# Fitting a helical minibinder to an anti-sigma factor antagonist

The target, an anti-sigma factor antagonist from Armatimonadota: MTSAGGAGVEFTVERINSVVLVVIKGDRLDANNSNIFKRAMEPVLAGSAQAVIDLGAVRFMDSSGLGALLSCLRRMNAAGGALRLAALQRPVRAVMEMVRMHRVFDIYDTRDAALSDAEKAGAA

The starting binder, 67 residues long: NSSDEEEDFFEFFDGAARLGQAYERDGKISPAELKRKLKELLKEFPGAEDYIDDKDIDEFVKYVANN

The two are predicted to dock like this:
Amino acid sequence: MTSAGGAGVEFTVERINSVVLVVIKGDRLDANNSNIFKRAMEPVLAGSAQAVIDLGAVRFMDSSGLGALLSCLRRMNAAGGALRLAALQRPVRAVMEMVRMHRVFDIYDTRDAALSDAEKAGAA
Amino acid sequence: NSSDEEEDFFEFFDGAARLGQAYERDGKISPAELKRKLKELLKEFPGAEDYIDDKDIDEFVKYVANN
Repeated sequence: MTSAGGAGVEFTVERINSVVLVVIKGDRLDANNSNIFKRAMEPVLAGSAQAVIDLGAVRFMDSSGLGALLSCLRRMNAAGGALRLAALQRPVRAVMEMVRMHRVFDIYDTRDAALSDAEKAGAA
Repeated sequence: NSSDEEEDFFEFFDGAARLGQAYERDGKISPAELKRKLKELLKEFPGAEDYIDDKDIDEFVKYVANN
């Protein structure tokens, strides 16, 4: 089951056991679409204890995009769950690591690695 | 105050993201110029120094220049 993200940024949603997998299909997560994305994620992330966001298509992210991801993280943590990020492209990952966001987010090279850990956490 | 420092952090992030994109796409600036521009950006938004230092910038430039 997938859903389009509507106006702003396109994404798909798949539920795999206890994990919600969000795959961003747009190539930017920035001031033009981040608020819409953040609001769209509210119902998507609700009801699952483990979430994975695959950013493999995202070639650019600014502070608005980072803020949207932090909002998703805070929401998941407040619900007793967890958020994992996967497949960040090299330039996006490099800037995030420069500002130490890899200490804040659990970042994975691939969606499969993130899903593996998320499923283990959800089964416990 | 911490609110001003967080704002500087996000302004630094915005500038850094744009510089990284320009470096990768255009190839018009050298790693040394990228480093200089990032350090100048940090001076423009000094509250970001609560989160980032010159060593973080050095490591970033080294990483992107090697790949």

The target site is a hydrophobic patch formed by L66, V95, M96, M98 and V99, bordered by the R59 to D62 loop and the charged side chains of R90 and R100. The binder covers it mainly with helices 1 and 3. All structures and outcomes here are computed from models of the complex, not measured. Every swap is made in the binder.

## 1. F10I, F13L, Q21M and I57A

With F10I, F13L, Q21M and I57A, the variant ranks worse than the start. On binder helix 1, F13 reaches from target M61 and L66 across to V95 and V99, whereas leucine keeps only the valines. Binder I10 loses target L70, M21 preserves the contact with target F60, and A57 gives up a faint touch on M98. Thinner hydrophobic packing is a plausible cause.

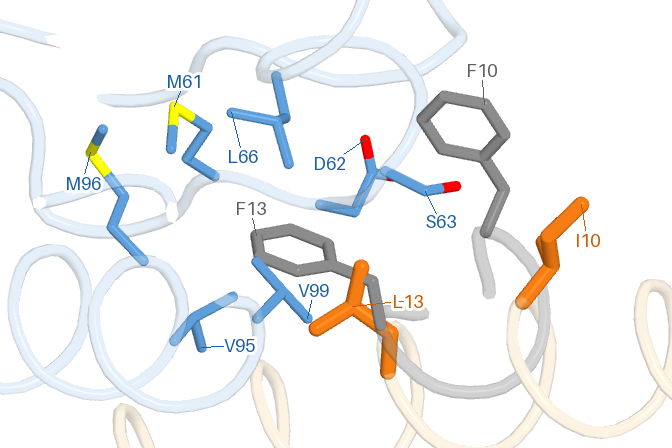
F13L and F10I near target M61, S63, L66, V95 and V99, with old side chains gray, new ones orange and target residues blue. Dashes in these pictures mark polar contacts in a single prediction; only those that persist from model to model count as bonds in the text.

## 2. F45L

The single swap F45L is predicted to be beneficial, and this variant becomes the running best. Neither side chain at this binder loop position makes lasting contact with the target. Binder F10 gains target L66, which hints at an indirect adjustment, but local contacts do not explain the result.

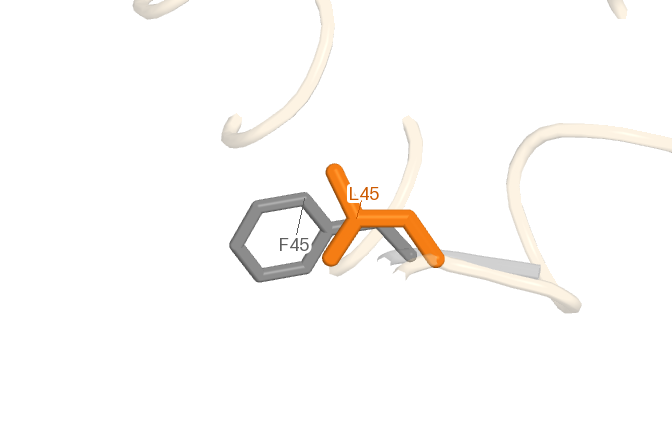
F45L, with no target residue near enough to draw.

## 3. A16T, D56I and Y63H

Predicted binding is greatly reduced by A16T, D56I and Y63H, and no reliable complex emerges. On binder helix 3, D56 normally forms a salt bridge with target R100, which isoleucine cannot do, and Y63 lies against R90 and A94. Binder A16 sits close to target V95 and M98, where branched threonine may not fit. Any of these could be responsible.

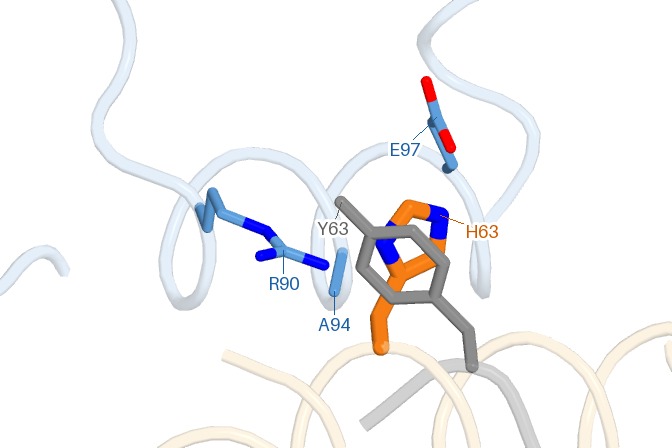
Y63H beside target R90, A94 and E97.

## 4. L38M, I52N and I57Q

The modelled interaction gets much weaker with L38M, I52N and I57Q, leaving the binder's placement uncertain. In the running best, L38 on helix 2 meets target M98, I57 grazes the same methionine, and loop residue I52 rests against V99. Two polar amides probably suit this greasy surface poorly.

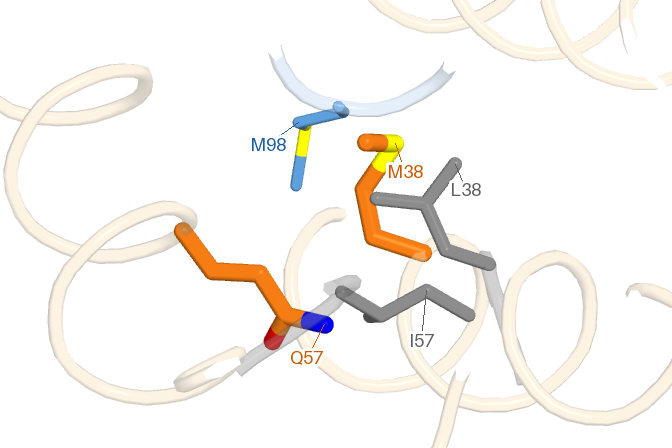
L38M and I57Q around target M98.

## 5. F10V, Q21A, E24M and D26E

The predicted effect of F10V, Q21A, E24M and D26E, all in helix 1, is negative. Binder V10 keeps target S63 but loses L66 and L70, and A21 only skims target F60. Binder M24 adds packing against R90, while E26 stays off the interface. The binder's F9, F12 and F13 also shed contacts, suggesting a looser fit along the helix.

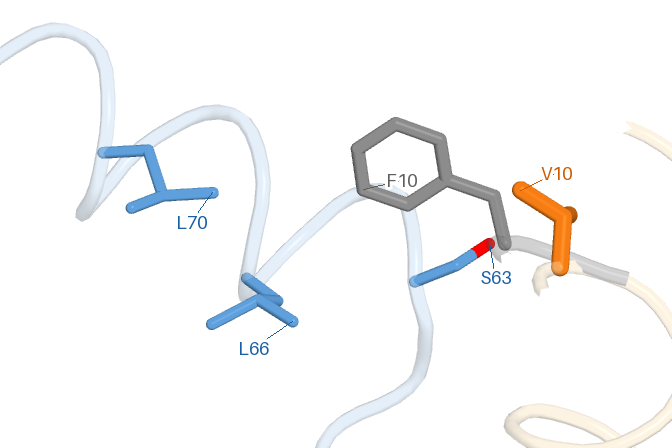
F10V with target S63, L66 and L70.

## 6. Q21T

On its own, Q21T ranks worse. Threonine still touches target F60, but farther along helix 1, F9 and F10 lose target L66, and F10 also loses L70. A side chain branched so near the backbone may alter how the helix sits, although the contacts give no firm explanation.

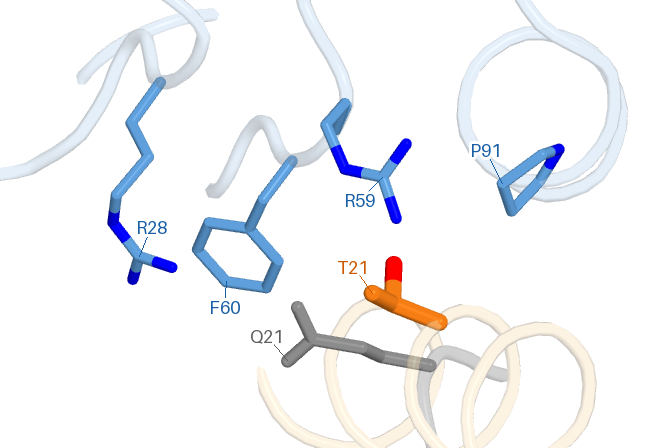
Q21T among target R28, R59, F60 and P91.

## 7. R18E, E24L, I52V and F60T

Together, R18E, E24L, I52V and F60T improve predicted binding, and all join F45L in the running best. Binder L24 spreads over target R90 as well as P91, and E18 retains target F60. The smaller binder T60 keeps A94 and M98 but loses V95, and V52 only brushes V99.

New hydrogen bonds link binder Q21 to the backbone of target R59, and the binder's V64 backbone to R90. The gains apparently outweigh the losses, which include binder F10's contacts with L66 and L70, but no single swap can take the credit.

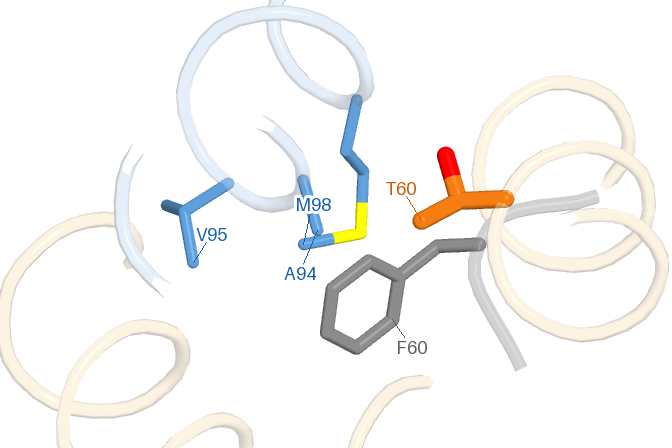
Binder swap F60T opposite target A94, V95 and M98.

## 8. F12Y, A16N, E18D and Y51W

Combining F12Y, A16N, E18D and Y51W is predicted to be strongly deleterious, with no dependable binding geometry. Binder F12 and A16 both face target M98, so the added hydroxyl and amide may be buried without partners. Aspartate also shortens the reach toward target F60, and tryptophan adds bulk near V99 and R100.

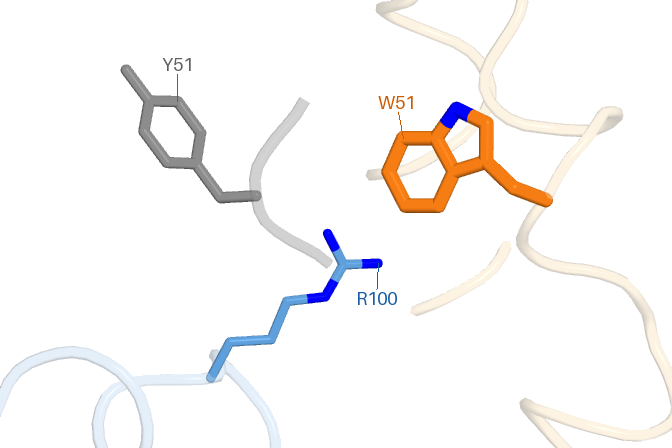
Y51W near target R100, with the variant superimposed on the earlier design's pose.

## 9. F10M, E18D and L24T

F10M, E18D and L24T make the modelled interaction weaker. Binder M10 still meets target S63, but D18 scarcely reaches target F60, and T24 keeps P91 while losing R90. The hydrogen bond from the binder's V64 backbone to R90 also disappears. Shorter side chains seem to cover this rim less well.

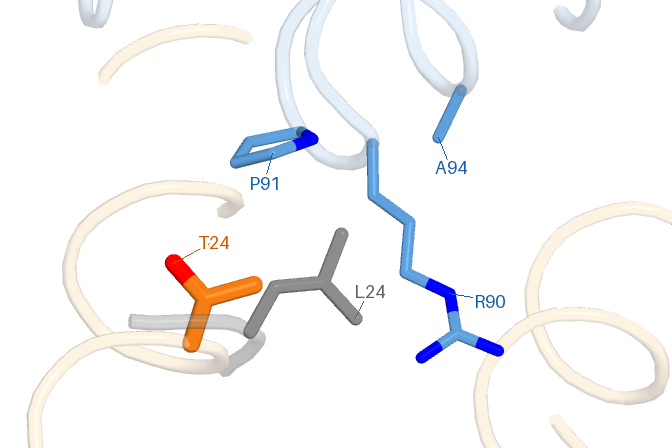
L24T next to target R90, P91 and A94.

## 10. D14S, A16L, E18Y and R25L

The variant carrying D14S, A16L, E18Y and R25L ranks far worse and cannot be placed reliably. In the running best, binder D14 hydrogen-bonds to target S63, and R25 to Q89 and the R59 backbone, although each sits near a like charge. Disrupting those bonds may be costly. So may larger side chains at 16, beside target V95, and at 18, against target F60.

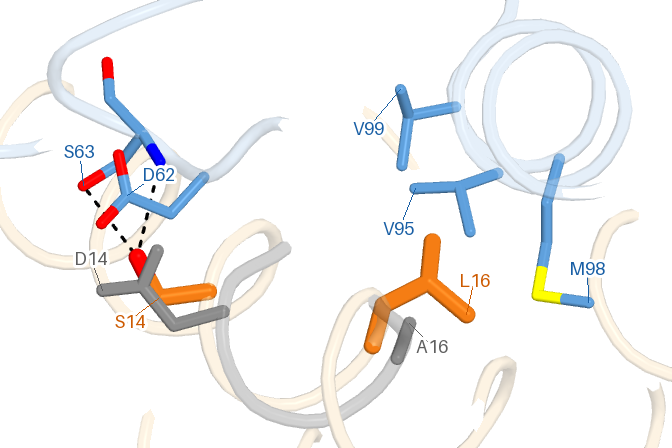
D14S and A16L with target D62, S63, V95, M98 and V99.

## 11. F13L

F13L alone sharply reduces predicted binding, and the model no longer settles on a trustworthy complex. The binder's ring touches target M61, D62, S63, L66, V95, M96 and V99. Leucine is hydrophobic too, so the likely deficit is size and shape. The same swap does less harm within variant 1, on a different background, but there too it fills only part of the pocket.

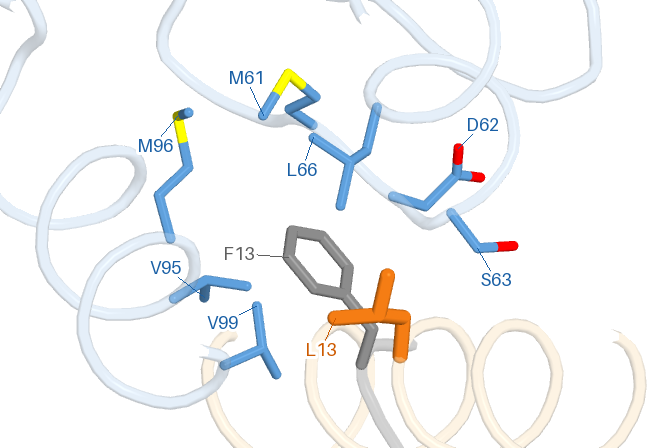
F13L amid target M61, D62, S63, L66, V95, M96 and V99.

## 12. E18Q, R25W, L38E and Y51N

For E18Q, R25W, L38E and Y51N, the predicted effect is strongly negative, and the bound arrangement is unresolved. Tryptophan is unlikely to reproduce binder R25's hydrogen bonds to target R59 and Q89, and E38 puts a charge where leucine meets target M98. These are likelier causes than the swaps beside target F60 and R100, though none is isolated.

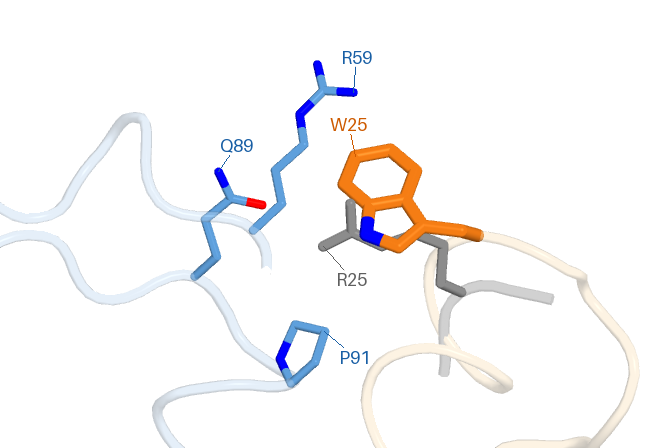
R25W alongside target R59, Q89 and P91.

## 13. F13L, L24Q and D53S

With F13L, L24Q and D53S, the modelled interaction gets far weaker and no convincing complex forms. Variant 11 shows that F13L could account for this by itself. Making binder L24 polar beside target P91, and removing D53's salt bridge to target R100, may add to the cost.

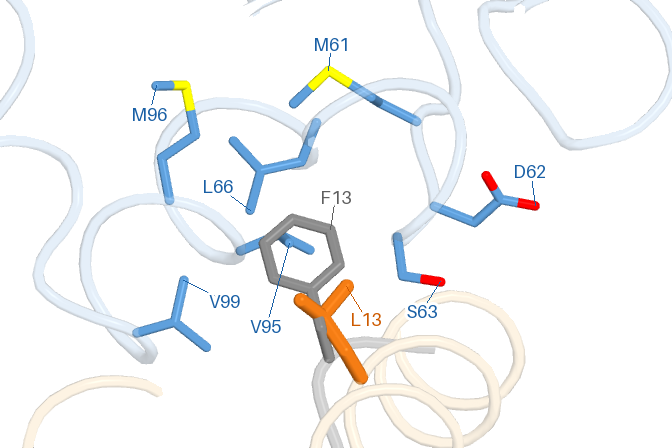
F13L in this variant, with target M61, S63, L66, V95 and V99.

## 14. D53M

The lone swap D53M is predicted to be deleterious. Aspartate in this binder loop pairs with target R100, whereas neutral methionine makes only glancing contact. The lost salt bridge is the simplest explanation, and it suggests that nearby binder D56 does not make this charge redundant.

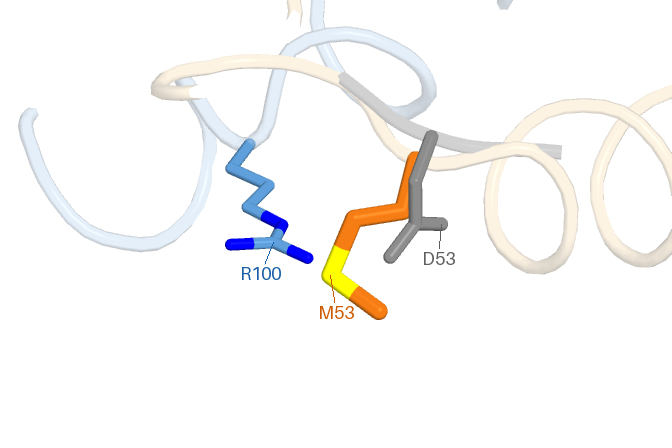
D53M beside target R100.

## 15. G20V, Q21N and D54E

The modelled interaction gets stronger with G20V, Q21N and D54E, and all are carried forward. Binder G20 hardly reaches target P91, but valine nestles against both P91 and V95. Binder N21 gives up the hydrogen bond to R59 and most of the contact with target F60, while E54 remains off the interface. Filling a hydrophobic gap under helix 1 is a plausible gain, though valine is not tested alone.

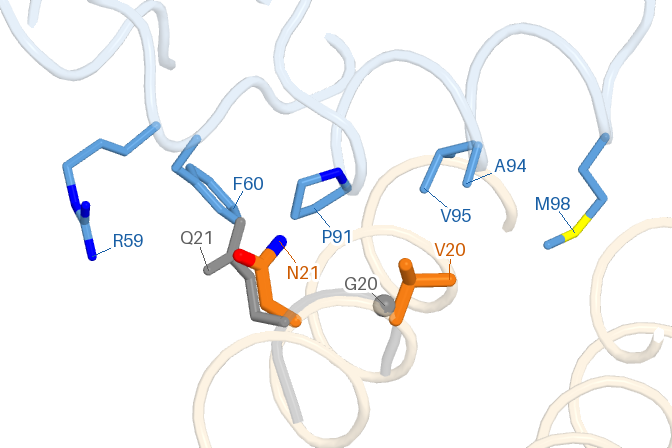
Q21N and G20V facing target R59, F60, P91 and V95.

## 16. F13H, V20N, N21E and Y51D

F13H, V20N, N21E and Y51D give a variant that ranks much worse, with no well-defined placement. Histidine and asparagine bring polar groups to the nonpolar surface around target V95 that binder F13 and V20 cover, probably at a cost in desolvation. The new acids replace residues that only graze the target.

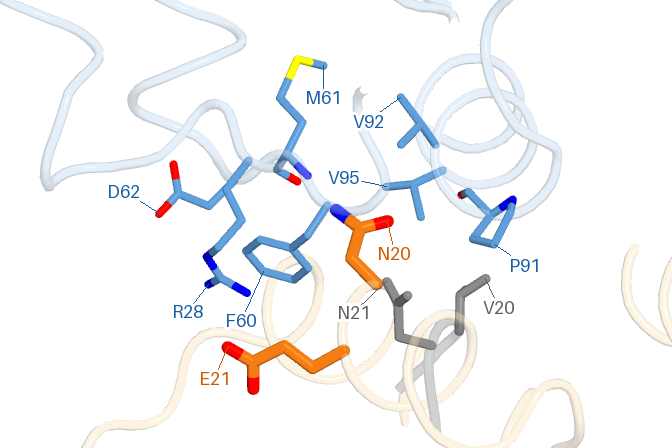
V20N and N21E near target R28, F60, P91 and V95, with the variant overlaid on the earlier design's pose.

## 17. V64Y

The predicted effect of V64Y is positive, and the swap is kept. Valine on binder helix 3 engages target R90 through a backbone hydrogen bond. Tyrosine instead lays its ring against R90 and A94 and hydrogen-bonds to E97, while binder I57 closes onto target M98. A ring with a polar tip appears well suited to this partly charged edge.

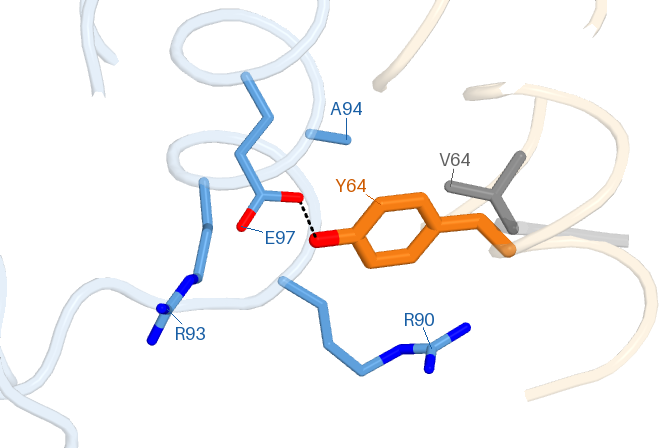
V64Y with target R90, R93, A94 and E97.

## The resulting design

Variant 17 is the overall best and ranks far better than the start, with a confidently predicted interface. It carries R18E, G20V, Q21N, E24L, F45L, I52V, D54E, F60T and V64Y.

Its sequence: NSSDEEEDFFEFFDGAAELVNAYLRDGKISPAELKRKLKELLKELPGAEDYVDEKDIDETVKYYANN

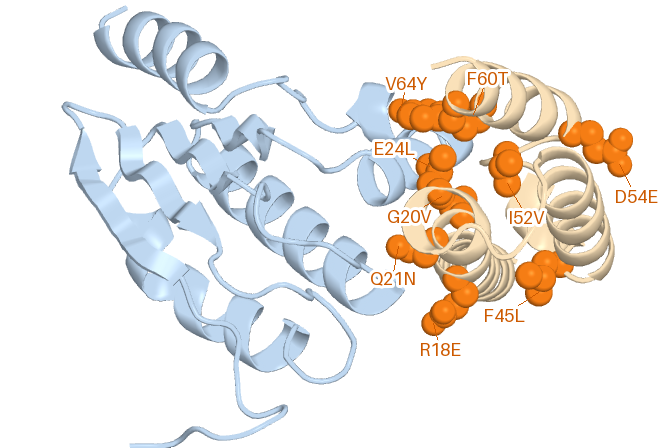
The final complex, with the target pale blue, the binder pale orange and side chains that differ from the start as orange spheres.

## What this target wants from a binder

The predictions favor phenylalanine at binder position 13, surrounded by nonpolar residues such as F9, F12, L38 and I57 over target L66, M98 and V99. At the rim, they favor an acid at 53, alongside D56, to pair with target R100, and tyrosine at 64 to span R90, A94 and E97. Single swaps support the choices at 13, 53 and 64.

Less directly, grouped swaps point to aliphatic side chains at binder positions 20 and 24 against target P91, phenylalanine at 10, small alanine at 16, and the hydrogen bonds of D14 and R25. The predictions argue against shrinking the central ring, enlarging position 16, removing the charge at 53, or placing polar groups against the target's hydrophobic patch.